# A minibinder against methylated-DNA--protein-cysteine methyltransferase

The starting design is a helical minibinder of 67 residues that lays an N-terminal loop and its last two helices against methylated-DNA--protein-cysteine methyltransferase, a DNA repair protein.

Target sequence: MKYTAFIKTTLGMMGISETDGVVTDLFFSNNVCETSGQKTPLLAKAEKQIGEYLNGTRRGFDLPLASQGTEFQKTVWEALRRIPYGETRSYKQVADMIGRPKACRAVGMANYKNPVLILTPCHRVVGSDGRLTGYAAGLEVKEQLLELERTYAGR

Starting design: QKLFLPGYTEKEKRLAEEIFPLYVKYRKEGKTNEEIKEILKKQNPEWAPLIEDGIIENFEEYFMKQQ

Backbone model:
Amino acid sequence: MKYTAFIKTTLGMMGISETDGVVTDLFFSNNVCETSGQKTPLLAKAEKQIGEYLNGTRRGFDLPLASQGTEFQKTVWEALRRIPYGETRSYKQVADMIGRPKACRAVGMANYKNPVLILTPCHRVVGSDGRLTGYAAGLEVKEQLLELERTYAGR
Amino acid sequence: QKLFLPGYTEKEKRLAEEIFPLYVKYRKEGKTNEEIKEILKKQNPEWAPLIEDGIIENFEEYFMKQQ
Repeated sequence: MKYTAFIKTTLGMMGISETDGVVTDLFFSNNVCETSGQKTPLLAKAEKQIGEYLNGTRRGFDLPLASQGTEFQKTVWEALRRIPYGETRSYKQVADMIGRPKACRAVGMANYKNPVLILTPCHRVVGSDGRLTGYAAGLEVKEQLLELERTYAGR
Repeated sequence: QKLFLPGYTEKEKRLAEEIFPLYVKYRKEGKTNEEIKEILKKQNPEWAPLIEDGIIENFEEYFMKQQ
């Protein structure tokens, strides 16, 4: 059974979905009138932890997580979760991390297709020159997440 | 079938559109991604840079959604 909750944040309306006791989706919605379904204990926990992350008091998450995708996508997403809070990696560095040093653009595509924003920190992957490239919720949100982490990582 | 290829040149997009139907054909024949990469690199060396950059991995999502 899939359950979805929506929360308003300073970054916009966010949706969080769980299936069978694991978080499967975290995304931004353009619809300001979203209606939450049944708020499970897991969704309430996730909402609390997201709120804490966004106000700078939380760096990591304690939430069960499963992402739907190809085996290559899951490999990339697992590597993204190893990038520490307040740090960034290039697409090349992620390709190296997964043992596919030539597959930078495929890594970039998998990064873009990440179904669970923030919890799988695809915003922490940037161009080799530090340029922000592609983000499912838009480059403005990516920049805001990086600035948030930069601000609180020194504290 | 419409391929989403941000950051690819127009030439690369045309090559990807040539490769994709062959990828689908070989997947339907039961070939693995690794087998398909080798077949396609031999068939047209011009495709090799895209294959090395992971275009086959990108195609797999589209193939799975057609099932």

The binder's N-terminal loop covers the target's Met109 and Tyr112, while binder residues Tyr8, Glu12 and Asp53 gather around target Arg105. Helix 4 runs past target Arg100, Phe72, Thr70, Gln73 and Lys113. Any residue numbered above 67 belongs to the target, and all lower numbers here refer to the binder.

All structures and binding effects described here come from computed models of the complex, not from measurement. Each trial is compared with the template, the best design up to that point.

## Helix 4 and the contacts with Arg105

Trial 1, Glu60Phe, is predicted to destabilize the complex severely. Glu60 rests against Thr70 in a target loop, and with phenylalanine there the binder has no reliable placement. A bulky, nonpolar ring may be a poor match for this small polar neighbor.

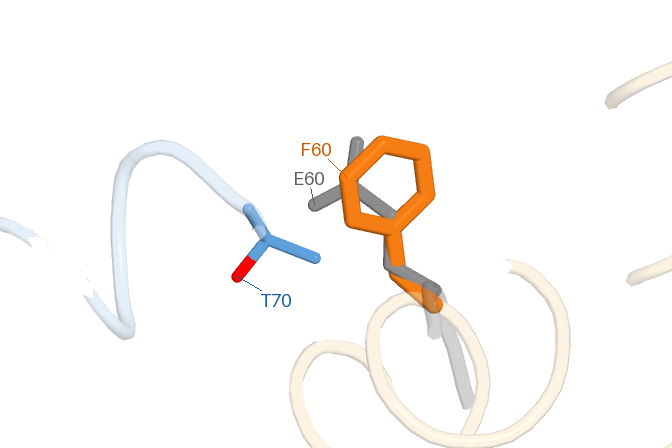
Glu60Phe overlaid on the template's pose near Thr70, with the old side chain gray, the new one orange and target residues blue. Throughout, dashed lines are the polar contacts of just the one model drawn; a bond that most other predictions lack is treated as absent in the text.

In trial 2, Glu61Lys is computed to be strongly unfavorable. Glu61 hydrogen-bonds to Gln73 and lies along Lys113, forming a salt bridge with it. The variant cannot be positioned with confidence, plausibly because reversing the charge turns attraction to Lys113 into repulsion.

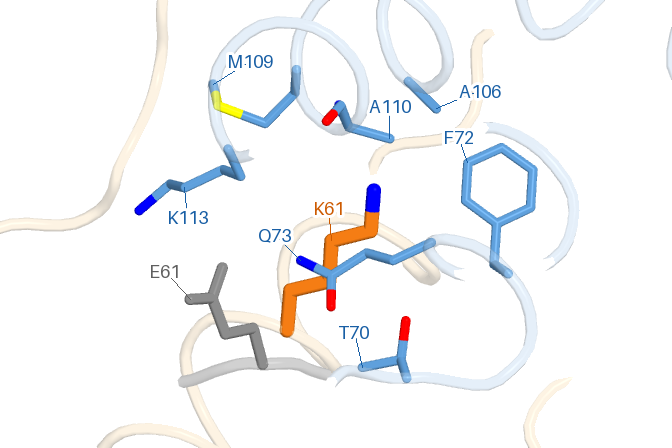
Glu61Lys overlaid on the template's pose, with target residues including Gln73 and Lys113.

Tyr62Ala, in trial 3, is computed to be about neutral. The tyrosine only grazes Lys113, and alanine makes no consistent contact with the target. The ring seems to contribute little in this design, and the template is unchanged.

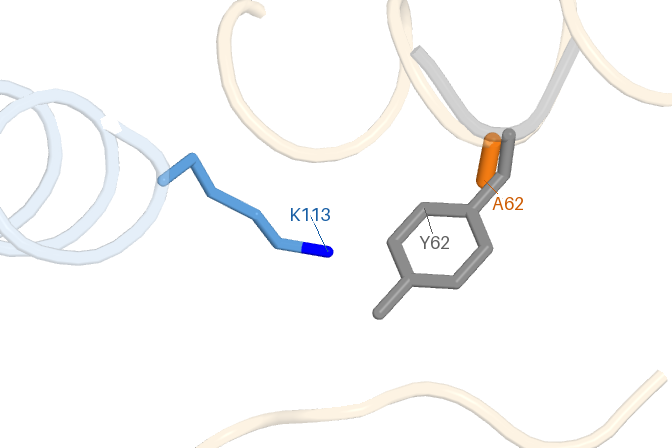
Tyr62Ala beside target Lys113.

Trial 4 combines Glu12Ala with Glu60Ser and is predicted to destabilize the complex greatly. It removes both the salt bridge from helix 1 to Arg105 and the glutamate lying on Thr70. No dependable binding mode emerges, and the damage cannot be divided between the substitutions.

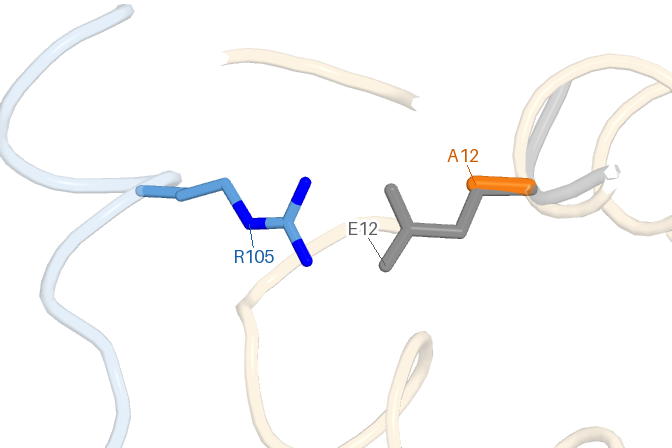
Glu12Ala overlaid on the template's pose near target Arg105.

Leu5Ser and Glu61Asn, paired in trial 5, are computed to be unfavorable. Leu5 only brushes Met109, whereas Ser5 hydrogen-bonds to the Arg105 backbone. Asn61 keeps the hydrogen bond to Gln73 but gives up the salt bridge and packing with Lys113. Phe4 and Pro6 also leave Met109, and Asp53 loses its bond to the Arg105 backbone. These losses appear to outweigh the new bond, though either substitution could be responsible.

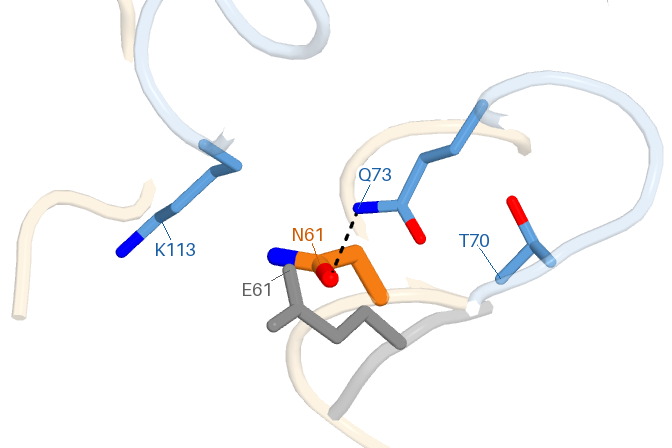
Glu61Asn with target Thr70, Gln73 and Lys113.

For trial 6, Tyr8Leu is predicted to destabilize the complex. Tyr8 sits in the N-terminal loop against Arg105, and the leucine variant's placement is uncertain. An aromatic face suits arginine's flat, charged end, so leucine may be a poor replacement despite being hydrophobic.

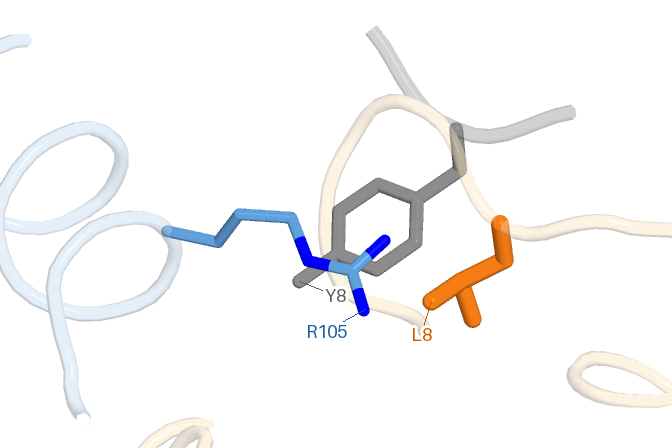
Tyr8Leu beside target Arg105.

## The turn before helix 4

Trial 7 introduces Gly54Val, which is computed to be highly unfavorable. Gly54, in the turn between helices 3 and 4, makes only glancing contact with Ala106. The valine variant has no well-defined pose to explain the result. One possibility is that branching so near the backbone strains the turn.

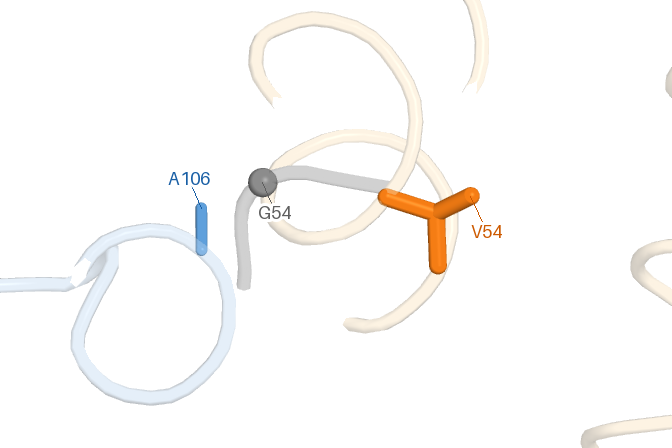
Gly54Val overlaid on the template's pose near target Ala106.

Trial 8 pairs Lys37Gln with Gly54Ala and is predicted to stabilize the complex. Lys37, on helix 2, places a positive charge near Arg100, while neutral Gln37 has no lasting target contact. Ala54 sets its methyl group against Ala103, although Asp53 loses backbone hydrogen bonds with Arg105 and Ala106. Reduced repulsion, better packing or both could explain the gain. Both substitutions enter the template.

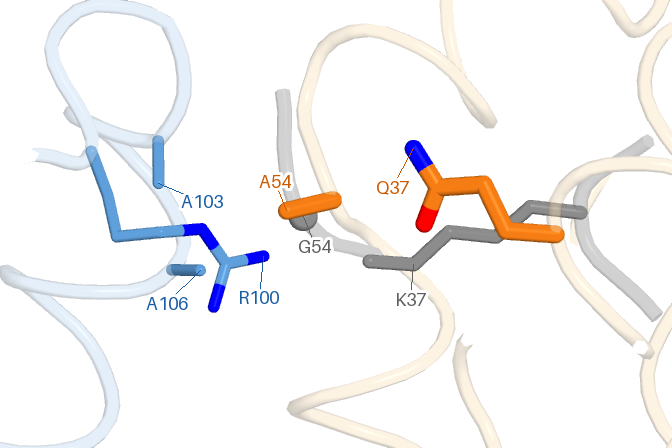
Gly54Ala and Lys37Gln with target Arg100, Ala103 and Ala106.

## The surface around Met109

With Asn58Ser in trial 9, predicted stability is essentially unchanged. Serine touches Met109 from helix 4, as asparagine does. Pro6 gains contact with Tyr112, Tyr8 reaches Met109, and Asp53 recovers its bond to the Arg105 backbone, but these bring no net benefit. The template keeps Asn58.

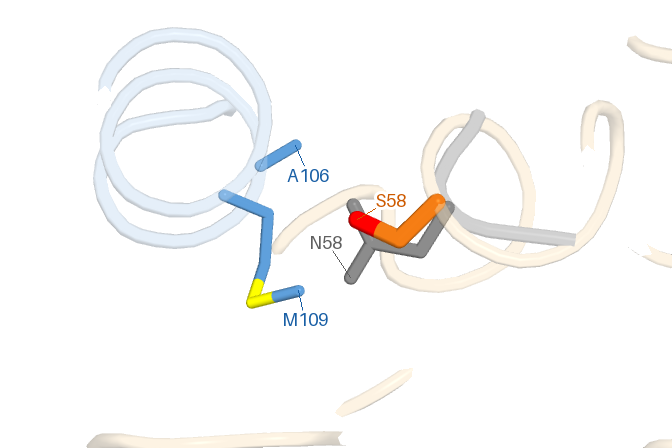
Asn58Ser with target Ala106 and Met109.

Pro6Tyr, in trial 10, is computed to be favorable. Proline lies on Met109, whereas tyrosine extends to Tyr112 and Gly134 and hydrogen-bonds to the Gly134 backbone. Elsewhere, Tyr62 gains a hydrogen bond to Lys113. The benefit may come from these contacts or from freeing the loop of proline's backbone constraint. Tyr6 is carried forward.

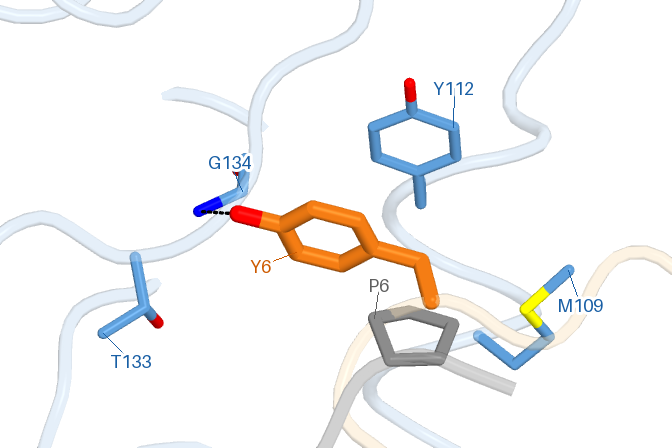
Pro6Tyr with target Met109, Tyr112, Thr133 and Gly134.

Trial 11, Asn58Leu, is computed to make little difference. Leucine keeps the Met109 contact and adds Ala106, but the extra nonpolar surface earns no clear reward. With serine also tolerated, this position looks permissive, and asparagine stays.

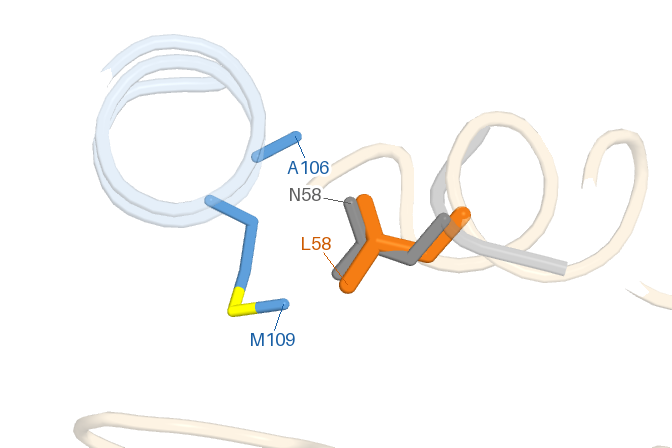
Asn58Leu with target Ala106 and Met109.

## The acidic face of the binder

In trial 12, Glu60Asp is predicted to destabilize the complex. Aspartate still touches Thr70, and Met64 joins it there, but Tyr6 leaves Tyr112 and Tyr62 loses its bond to Lys113. Since the charge is preserved, glutamate's length or its greater preference for helices may matter to how the binder sits.

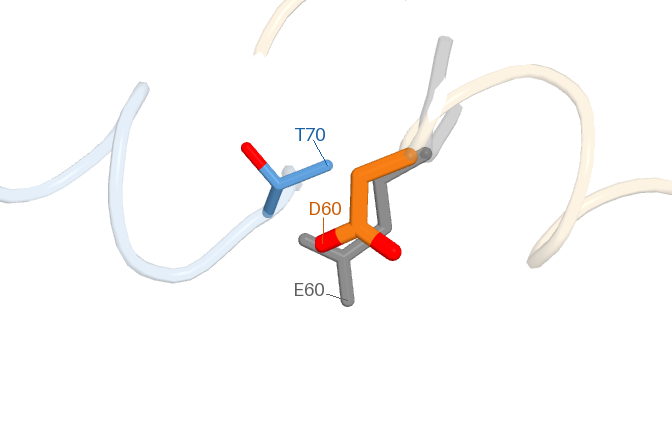
Glu60Asp beside target Thr70.

Glu52Lys with Glu57Phe, trial 13, is computed to be very unfavorable. Glu52 lies at the edge of contact with Lys102, while Glu57 rests on Phe72 and forms a salt bridge with Arg100. The variant has no trustworthy pose. Losing that bridge and bringing a positive charge near Lys102 are both plausible causes, and this trial cannot separate them.

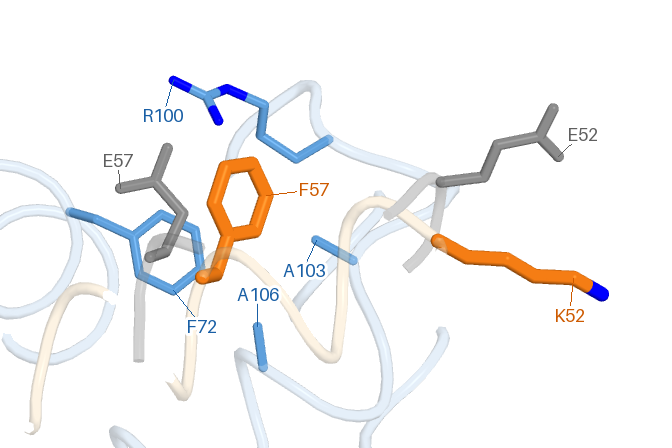
Glu57Phe and Glu52Lys with target Phe72, Arg100, Ala103 and Ala106.

Trial 14 tests Asp53Pro, and a large destabilization of the complex is predicted. In the template, Asp53 lies against Arg105, forms a salt bridge with it, and hydrogen-bonds to the backbone of Cys104 and Arg105. Proline has no carboxylate for these interactions and may also distort the end of helix 3. Where the variant sits is unresolved.

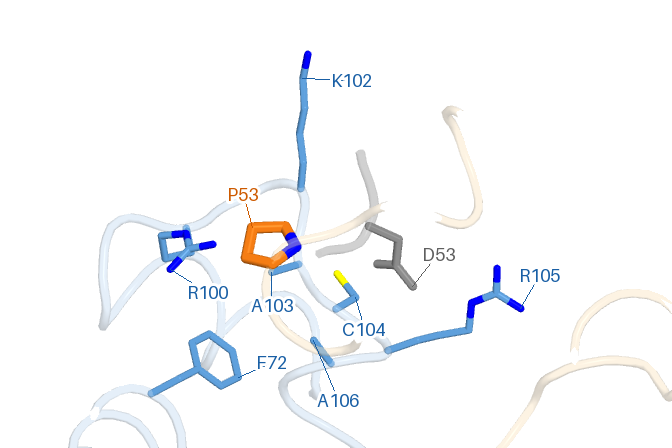
Asp53Pro overlaid on the template's pose, with target residues including Cys104, Arg105 and Ala106.

Glu12Asn, in trial 15, is computed to be strongly unfavorable. A shorter, neutral amide replaces the salt-bridge partner of Arg105, and the binder again lacks a convincing placement. This isolates position 12, as trial 4 did not, and suggests that polarity alone cannot replace glutamate's charge and reach.

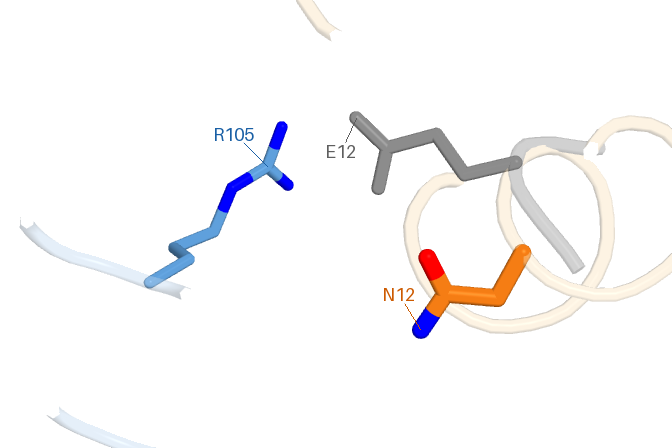
Glu12Asn overlaid on the template's pose near target Arg105.

## The target loops around Ala103 and Gly134

Trial 16, Ala54Tyr, is predicted to stabilize the complex. Alanine reaches only Ala103, whereas tyrosine spreads across Arg100, Lys102 and Ala103. Glu61 also regains packing against Lys113, while Asp53 stops packing against Arg105 but keeps the salt bridge. The ring probably suits the long stems of these basic side chains, and its success argues that size alone was not valine's problem. Tyr54 joins the template.

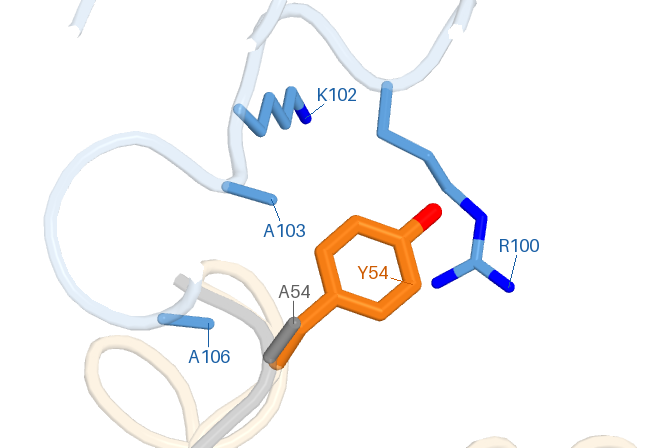
Ala54Tyr with target Arg100, Lys102, Ala103 and Ala106.

Together, Phe4His and Tyr54Met in trial 17 are computed to be unfavorable. Phe4 covers Met109 and Tyr112, but the more polar histidine only skims Met109. Met54 retains Lys102 and Ala103 while losing Arg100. The bond from Tyr6 to Gly134 and the packing of Glu61 on Lys113 also disappear. Both substituted sites lose coverage, so neither can be singled out.

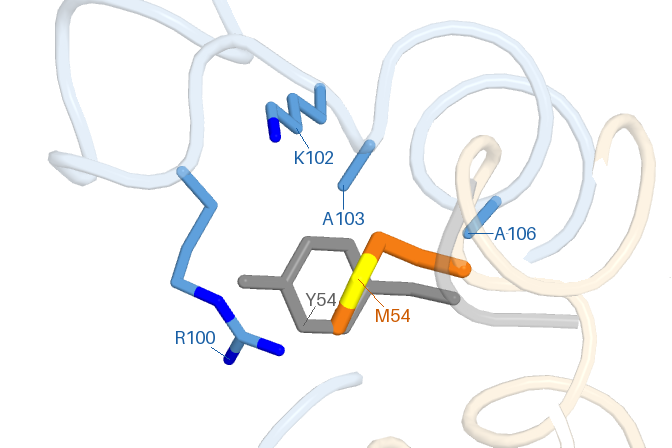
Tyr54Met with target Arg100, Lys102, Ala103 and Ala106.

In trial 18, Tyr6Val is computed to be roughly neutral. Valine gives up the packing and hydrogen bond at Gly134 and settles on Met109 instead. The Gly134 bond therefore seems dispensable, and the earlier gain may owe something to removing proline. The template keeps Tyr6.

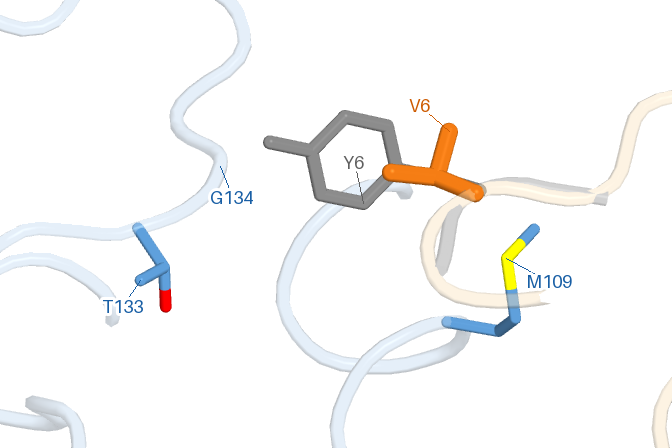
Tyr6Val with target Met109, Thr133 and Gly134.

## What the target wants from a binder

The best design is the template from trial 16, carrying Pro6Tyr, Lys37Gln and Gly54Tyr. It has a confidently modelled interface and is predicted to form a much more stable complex than the starting design.

Final design: QKLFLYGYTEKEKRLAEEIFPLYVKYRKEGKTNEEIQEILKKQNPEWAPLIEDYIIENFEEYFMKQQ

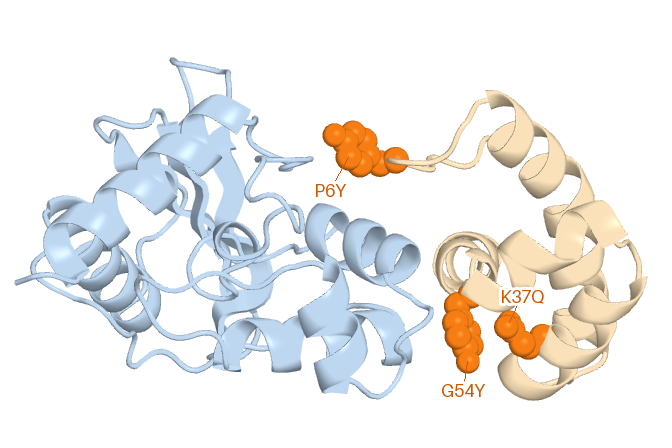
The final complex, with the target pale blue, the binder pale orange and side chains that differ from the start as orange spheres.

The predictions favor acidic side chains facing this basic surface: Glu12 and Asp53 at Arg105, and Glu61 at Lys113 and Gln73. Glu57 pairs with Arg100, although it was never changed alone. Beside Thr70, glutamate at position 60 is preferred to both aspartate and phenylalanine.

Around these charges, the models favor aromatic rings, with Tyr8 on Arg105 and Tyr54 across Arg100, Lys102 and Ala103. Phe4 covers Met109 and Tyr112, though the evidence for it comes from a paired substitution, as does that for neutral Gln37. Position 6 accepts tyrosine or valine, position 58 accepts asparagine, serine or leucine, and position 62 tolerates alanine in the starting design.

The predictions argue against removing the acids around Arg105, placing positive charge opposite Lys113, and putting proline at position 53 or valine at position 54.